The starting design is an antibody Fv directed at a DUF1330 domain-containing protein from Mycobacterium kubicae. It sits against a target helix, the loop that follows it and a neighbouring strand. All structures and binding effects described here come from computation, not measurement.

Target sequence: MSVYFVVNAAITNPGLLAEYMAEVAPVLSQIPCKVLVVDDDSEVIEGQPAGARTVILEFPSRQEFNEFYNSPQYEPLLGKRLAATEGFALLVSGLSADSSGPAPTT

Starting design: VH: EVQLVESGPGLVKPSETLSLTCTVSRFSVGDYILTWIRQPPGKGLEWIGGIFFNLATFYSSWAKSRVTISVDTSKNQFSLKLSSVTAADTAVYYCARNGREGGRLVYAFDLWGQGTLVTVSS VL: DIQMTQSPSSLSASVGDRVTITCQSIKSDIDIGLGWYQQKPGKAPKLLIYEASTLQSGVPSRFSGSGSGTDFTLTISSLQPEDFATYYCAGIDKNTLVSTFGQGTKVEIK

The predicted pose of the binder on its target:
Amino acid sequence: MSVYFVVNAAITNPGLLAEYMAEVAPVLSQIPCKVLVVDDDSEVIEGQPAGARTVILEFPSRQEFNEFYNSPQYEPLLGKRLAATEGFALLVSGLSADSSGPAPTT
Amino acid sequence: EVQLVESGPGLVKPSETLSLTCTVSRFSVGDYILTWIRQPPGKGLEWIGGIFFNLATFYSSWAKSRVTISVDTSKNQFSLKLSSVTAADTAVYYCARNGREGGRLVYAFDLWGQGTLVTVSS
Amino acid sequence: DIQMTQSPSSLSASVGDRVTITCQSIKSDIDIGLGWYQQKPGKAPKLLIYEASTLQSGVPSRFSGSGSGTDFTLTISSLQPEDFATYYCAGIDKNTLVSTFGQGTKVEIK
Repeated sequence: MSVYFVVNAAITNPGLLAEYMAEVAPVLSQIPCKVLVVDDDSEVIEGQPAGARTVILEFPSRQEFNEFYNSPQYEPLLGKRLAATEGFALLVSGLSADSSGPAPTT
Repeated sequence: EVQLVESGPGLVKPSETLSLTCTVSRFSVGDYILTWIRQPPGKGLEWIGGIFFNLATFYSSWAKSRVTISVDTSKNQFSLKLSSVTAADTAVYYCARNGREGGRLVYAFDLWGQGTLVTVSS
Repeated sequence: DIQMTQSPSSLSASVGDRVTITCQSIKSDIDIGLGWYQQKPGKAPKLLIYEASTLQSGVPSRFSGSGSGTDFTLTISSLQPEDFATYYCAGIDKNTLVSTFGQGTKVEIK
């Protein structure tokens, strides 16, 4: 079941964030994840976000996310992201896609 | 079919900006590392740079000062801009992608566009 | 940038010959990013071998890749008429995503 890593933040250090982005790209390239959203100009529809930056990554499982997030390769990069932004991150469960359910009765 | 197709002007004047677009079919520009490669007539292949998952761009040493690679996810396209061109920039320009195997990226260019010739001439 | 030195720059061979092309990197740890490509005149390059030794789907088994570290080899065990082309190695650094091509090797009919 896919999980989604959702980040919303204000950018407080654009130069440091650019360094983080360049350094995290190779790390993400080595794992089976998809980058669905990187939007630094998110439109507020309602409520109070932490900022205009929204990132959504899709992982095949919670285990795959945990292996990435807790890896020695990511640990110093996490420090950079947190120093460059102010906001929050959520790990969100995807819906189960049971497309192989019972065949329809005619 | 899965395809990449280069498009843009075939003739560019010296000192101007070369601008190309790669249109992608049957896969998302956000799912792959997307790359520009060129080949001057009668010469070898030269890697220019790429864009990864809409996150970051990366360039060869010579390209850093002159090249911008960007993506338009709404059109499923990515583009190349090369500033201040000279006759040395005359080449066939290819777009390409890395492969995927079992959900992970493969570090090789498994799919190429057909290429488009750009001539820099007065 | 990665430097890839490919040799020879050209060779002449007959149908049925065993052909060997080498590629040398100054940087070790490029095995997973090392590929071999074939290009015929007027055509886009075609991937033959990836990860130094893995045969791309649809590529004839007479092509093989070997080597590790800094030294890599493409071998054509029995050259066929359709194999006269220019061959390139390329390295993609998995840690920076920076890439480069070798200079190419033109394989010509003797």

Residues are numbered sequentially along each chain, not by an antibody scheme. Binder residues are marked heavy or light, and all others are the target's.

In CDR-H2, heavy F52 lies on A25, L28 and S29 of the helix, heavy F53 meets V35 of the strand, and heavy L55 spans M21, V35 and V38. In CDR-H3, heavy L105 and heavy Y107 rest on S29, the tyrosine also hydrogen bonding to that residue's side chain and backbone. In CDR-L3, light L97 covers P26, while light K94 leans on Q30 and hydrogen bonds to it through its own backbone. This design is the first template, the best design so far, on which substitutions are made and against which they are judged.

In silico, heavy Y107W + light L97I should sharply lower affinity for the target. No reliable binding arrangement emerges. Tryptophan is larger than tyrosine and lacks the hydroxyl offered to S29, while isoleucine branches closer to the backbone than the leucine that fits against P26. Either could disturb the fit along the helix.

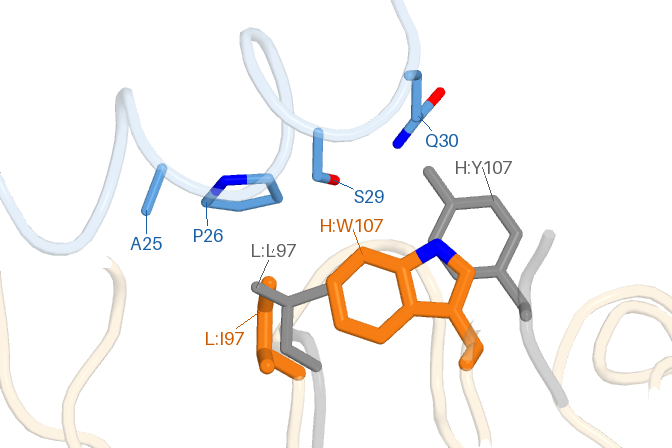
Heavy Y107W + light L97I near target A25, P26, S29 and Q30, with old side chains in gray, new ones in orange and target residues in blue. These views use one predicted model apiece and draw its polar contacts as dashes; the discussion ignores those that don't recur across predictions.

According to the structural model, heavy G30R + heavy L55G decreases binding. The arginine, in CDR-H1, only grazes V35 and L36, and glycine gives up the leucine's contacts with M21, V35 and V38. Heavy N54 and heavy A56 now reach M21, and heavy L105 gains a backbone hydrogen bond with S29. However, heavy Y107 loses its bond to the S29 backbone and light K94 lets go of Q30. Uncovering the hydrophobic patch is a plausible cause, although the two substitutions are not separated.

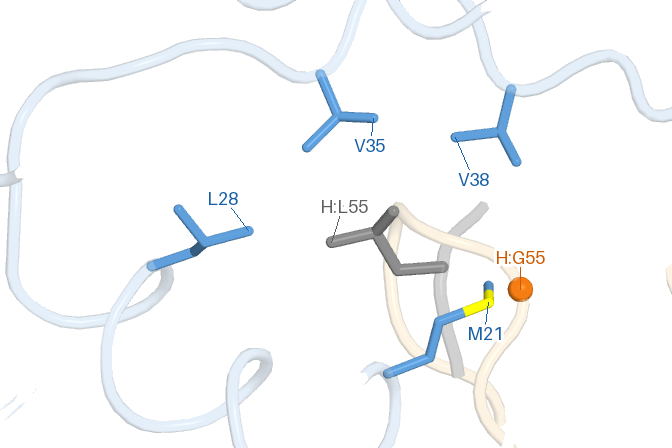
Heavy L55G beside target M21, L28, V35 and V38.

The heavy F52R + heavy G103P variant is predicted to be a much weaker binder than the template, and it cannot be placed on the target with confidence. A charged, flexible side chain replaces the ring on the largely nonpolar surface of A25, L28 and S29. Proline also restricts CDR-H3 where glycine had skimmed P32, so either change could be responsible.

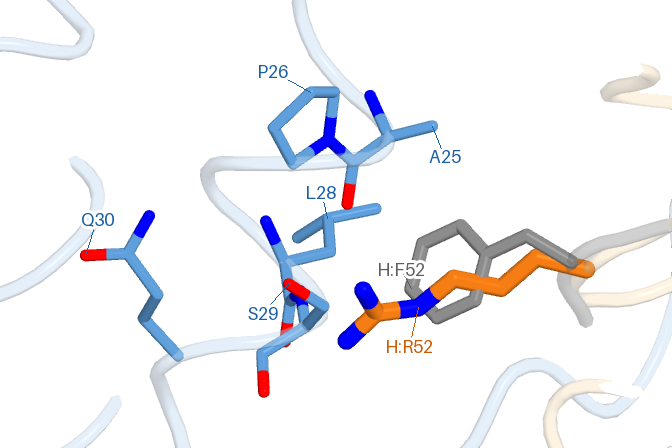
Heavy F52R, with the variant laid onto the earlier design's pose, near target A25, L28 and S29.

With heavy Y107L applied, binding is predicted to be roughly maintained. Leucine forfeits the tyrosine's hydrogen bonds to S29 and settles against Q30, while the backbone of heavy L105 picks up bonds to S29 and Q30. Heavy F52 loses L28, and light K94 loses Q30. The gains seem to offset the losses, which suggests that the end of the helix can be held in more than one way. The template keeps its tyrosine.

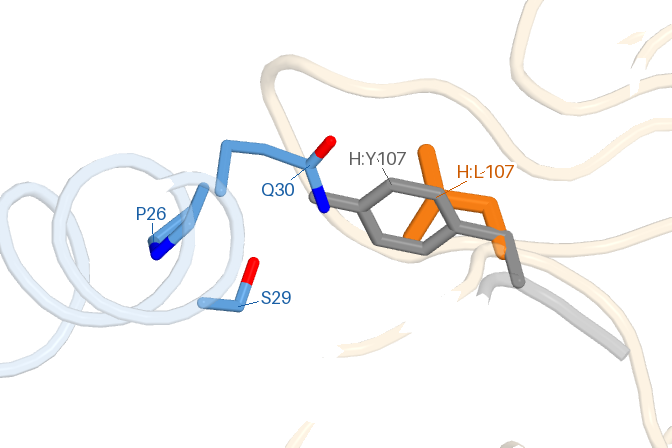
Heavy Y107L beside target P26, S29 and Q30.

Within the binder, heavy F53Y + heavy L105Y is expected to leave affinity about the same. Heavy Y53 no longer holds V35 steadily, and heavy Y105 lies on S29 as the leucine did. There is evidently room for a ring at heavy 105, but the pair brings no net gain and is not kept.

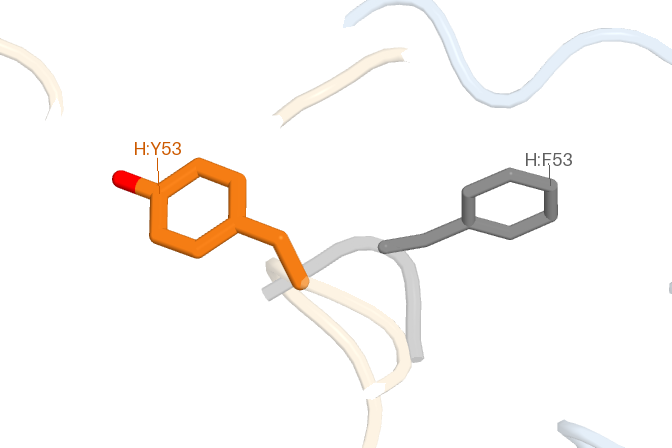
Heavy F53Y, with the old binder laid onto the new pose and no target residue close enough to be drawn.

The binder bearing heavy N54G + light L97R is modelled to stick to the target far worse than the template, with no dependable docking. The asparagine had only brushed V38, whereas the leucine covered P26. A proline ring offers little to a charged group, so the arginine is a reasonable suspect, though glycine could also loosen CDR-H2.

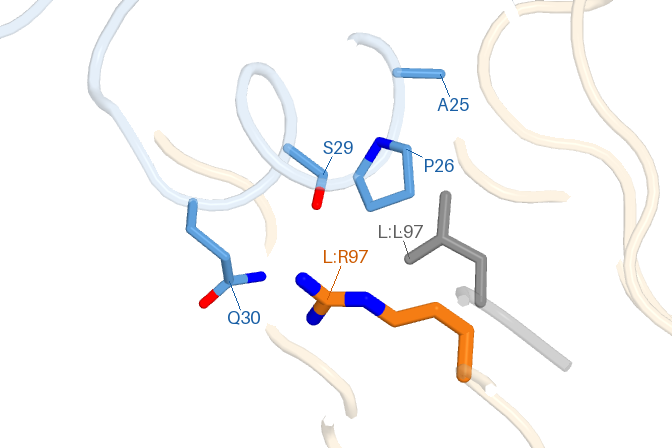
Light L97R near target A25, P26, S29 and Q30.

In silico, heavy F52Y + heavy L105F should raise affinity. Tyrosine keeps the phenylalanine's contacts with A25, L28 and S29. Heavy F105 still rests on S29 and adds a backbone-to-backbone hydrogen bond with it, a bond that leucine also formed in some earlier designs. Small helix residues leave a shallow surface that broad, flat rings may cover well. Neither substitution can take the credit alone, and both pass into the new template.

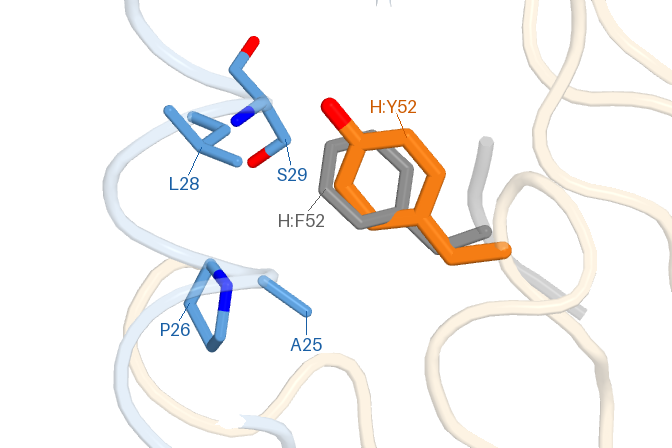
Heavy F52Y against target A25, P26, L28 and S29.

According to the structural model, heavy Y52Q greatly decreases binding. The ring on A25, L28 and S29 is gone, and no well-defined complex remains. This single substitution shows how much depends on the position. Glutamine is polar, as the tyrosine hydroxyl is, so the missing feature is probably the rigid hydrophobic face.

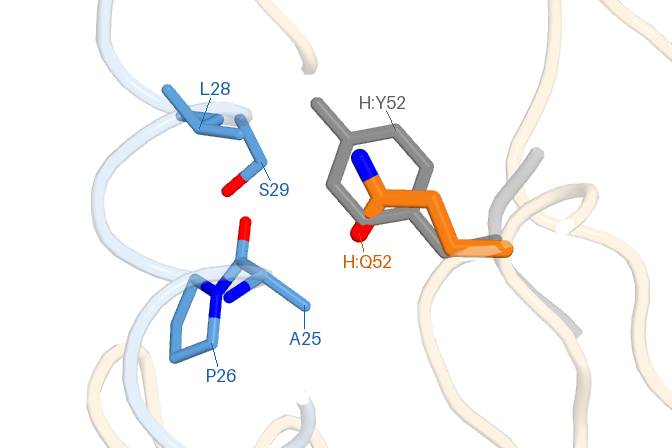
Heavy Y52Q beside target A25, P26, L28 and S29.

The heavy Y52N + heavy F105L variant is computed to be a far weaker binder than the template, again with no trustworthy placement. Heavy F105, which lay on S29, merely reverts to a leucine that the starting design accommodated. The likelier cause is therefore the asparagine, a short amide poorly suited to covering A25 and L28.

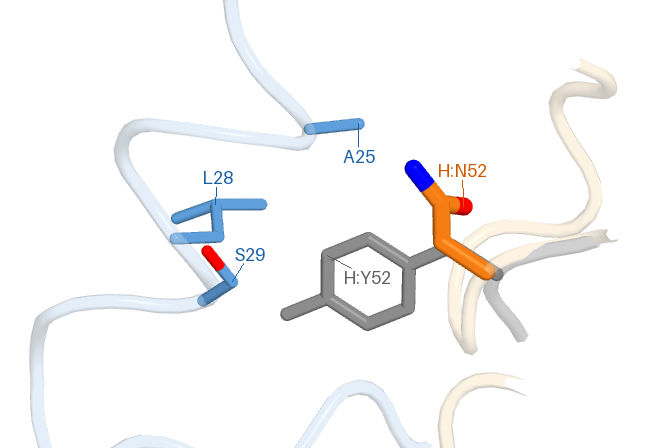
Heavy Y52N, with the variant laid onto the earlier design's pose, near target A25, L28 and S29.

With heavy F105T + light N95I applied, predicted binding is severely reduced, and the binder's position becomes uncertain. Threonine is smaller and more polar than the leucine, tyrosine and phenylalanine that have each covered S29. Isoleucine puts a branched hydrophobic group where asparagine lightly met P26 and Q30. The damage could come from either.

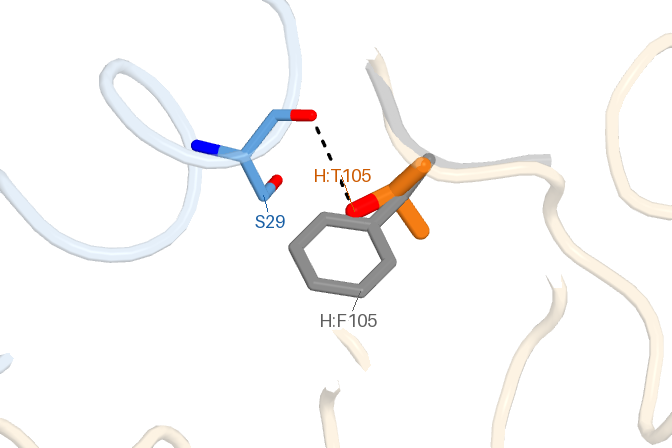
Heavy F105T next to target S29.

Within the binder, heavy F53W + heavy G103N is predicted to decrease affinity. Tryptophan extends the contact from V35 to V37 and V38, while asparagine trades glycine's faint contacts with I31, P32 and C33 for an equally faint one with K34. Meanwhile heavy Y52 loses S29 and heavy L55 loses V35. The added bulk may be displacing these neighbours, so wider coverage by one residue need not help the whole interface.

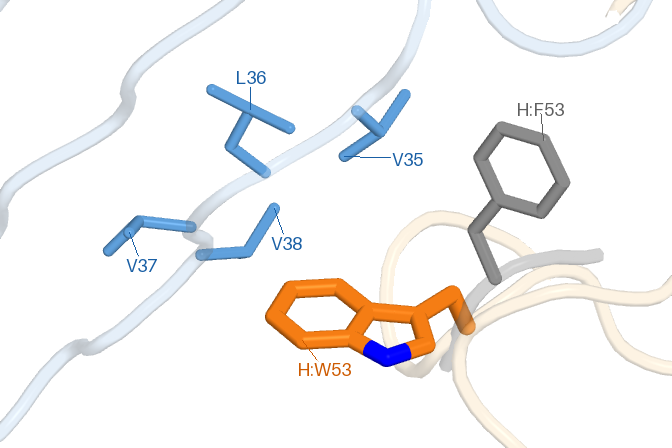
Heavy F53W along target V35, L36, V37 and V38.

The binder bearing heavy Y52N + heavy L55W is expected to stick far worse than the template, and no convincing complex forms. Tryptophan might crowd the place leucine occupied against M21 and V35. Its effect cannot be read here, because the ring on A25, L28 and S29 is also removed, and every such removal has come with a large predicted loss.

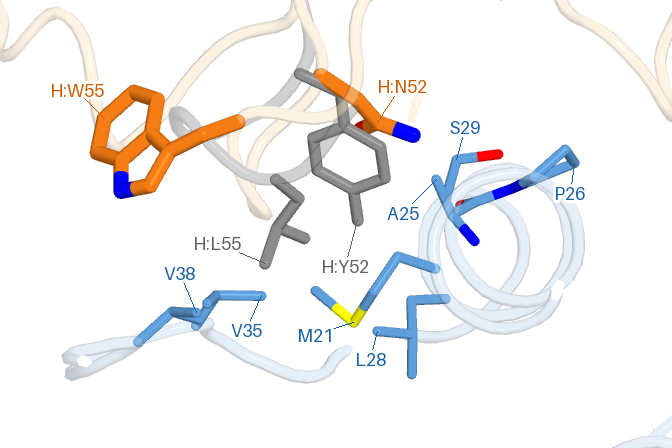
Heavy L55W + heavy Y52N, with the variant laid onto the earlier design's pose, near target M21, A25, L28, S29, V35 and V38.

In silico, heavy F53L should not appreciably alter affinity. Leucine only just reaches V35, where phenylalanine made firm contact. As in the design with tyrosine here, loosening this contact appears to cost little, which marks the position as peripheral. The template is unchanged.

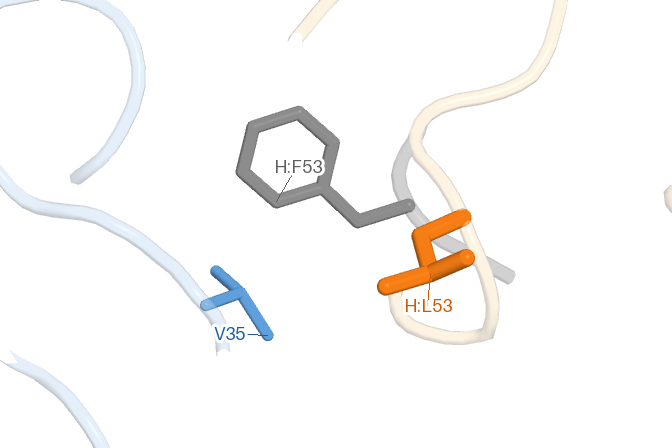
Heavy F53L next to target V35.

According to the structural model, heavy R104N + light K94L strongly decreases binding. In the template, heavy R104 lies along I31 and P32, which the shorter asparagine scarcely reaches. Light L94 keeps the backbone hydrogen bond to Q30 but loses the lysine's side-chain contact. Both substitutions shorten a side chain and remove a positive charge, so reach, charge or both may matter at one or both positions.

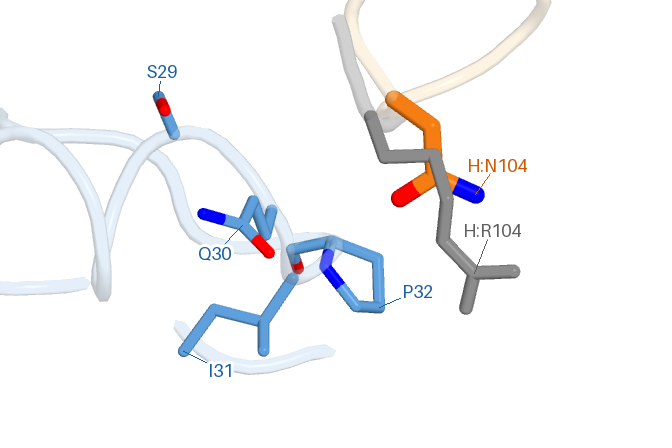
Heavy R104N beside target S29, Q30, I31 and P32.

The heavy R100Y variant is predicted to be a much weaker binder than the template, with no settled position on the target. The arginine had only a glancing contact with C33, which does not explain so large a loss. Its charge or an influence on the shape of CDR-H3 may be involved.

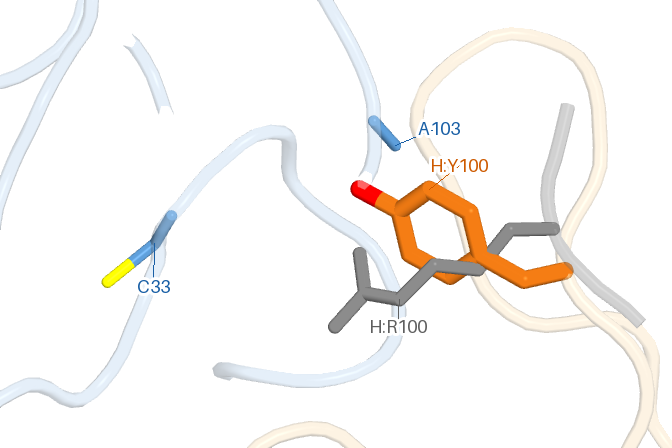
Heavy R100Y near target C33 and A103.

With heavy N98V + light K94R applied, binding is predicted to be enhanced. Neither residue at heavy 98 touches the target steadily, and light R94 keeps the backbone hydrogen bond to Q30 without the lysine's side-chain contact. The gain appears elsewhere, as heavy R100 now hydrogen bonds to the backbone of C33. Valine at the base of CDR-H3 may help to position that loop, though its share cannot be separated from the arginine's. Both join the template.

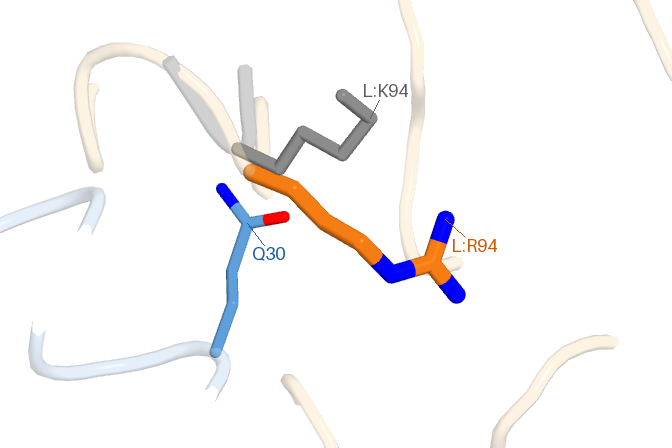
Light K94R next to target Q30.

Within the binder, heavy N54G is computed to increase affinity. Asparagine had come to rest against V38, whereas glycine only skims M21 and V38. Heavy F53 also loses V35, and heavy Y107 no longer presses on S29, so the contacts do not account for the gain. Glycine may let CDR-H2 turn with less strain. The substitution is kept, and its effect here points to light L97R as the harmful member of the earlier pair, although the template has changed since then.

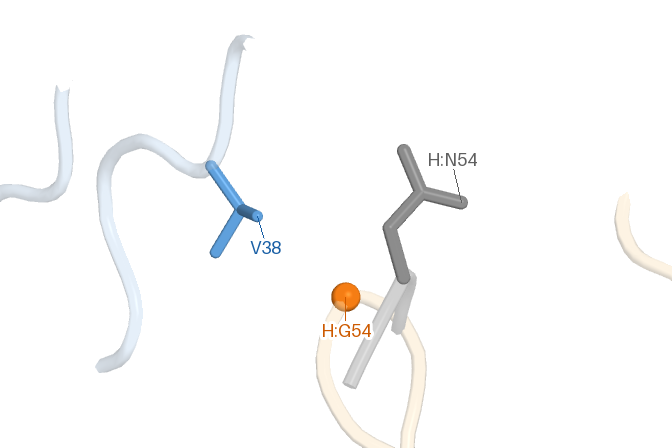
Heavy N54G next to target V38.

The best design overall thus carries heavy F52Y + heavy N54G + heavy N98V + heavy L105F + light K94R. It is predicted to bind far better than the starting design, through a confidently modelled interface.

Final design: VH: EVQLVESGPGLVKPSETLSLTCTVSRFSVGDYILTWIRQPPGKGLEWIGGIYFGLATFYSSWAKSRVTISVDTSKNQFSLKLSSVTAADTAVYYCARVGREGGRFVYAFDLWGQGTLVTVSS VL: DIQMTQSPSSLSASVGDRVTITCQSIKSDIDIGLGWYQQKPGKAPKLLIYEASTLQSGVPSRFSGSGSGTDFTLTISSLQPEDFATYYCAGIDRNTLVSTFGQGTKVEIK

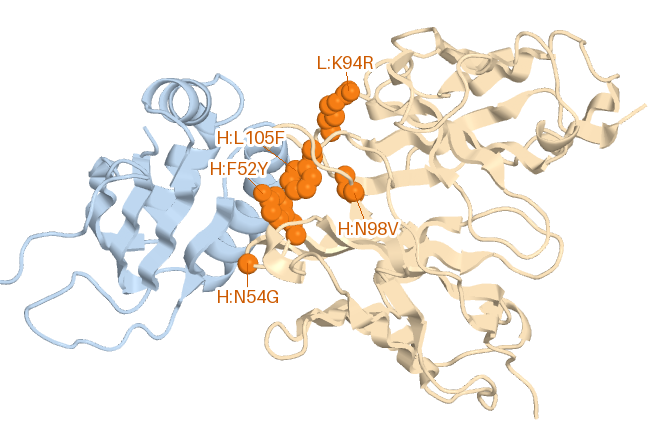
The final complex, with the target in pale blue, the binder in pale orange and the side chains that differ from the start as orange spheres.

On this target, the predictions favor hydrophobic cover over the helix and strand, together with hydrogen bonds to the exposed backbone between them. The clearest need is an aromatic ring at heavy 52, which finally lies on A25, S29 and V35. Leucine suits heavy 55, against A25, L28 and V35, and light 97, against P26. Heavy 105 is best served by a large hydrophobic side chain over S29, and glycine is preferred to asparagine at heavy 54.

On the polar side, heavy R100 bonds to the C33 backbone. Heavy R104 bonds to the Q30 backbone, lies on P32 and forms salt bridges with E64 and E67. Light 94 holds Q30 through its backbone and does well with a long, basic side chain, with arginine adopted alongside heavy V98. Heavy Y107 bonds to S29 and Q30, although leucine was an even exchange in the starting design, and heavy 53 also tolerates leucine.

The predictions argue most firmly against amide or charged side chains at heavy 52 and against tyrosine in place of heavy R100. With less certainty, because the evidence comes from paired substitutions, they also discourage shrinking heavy 55, 104 or 105, replacing heavy G103 or light L97, and putting tryptophan at heavy 53 or 107.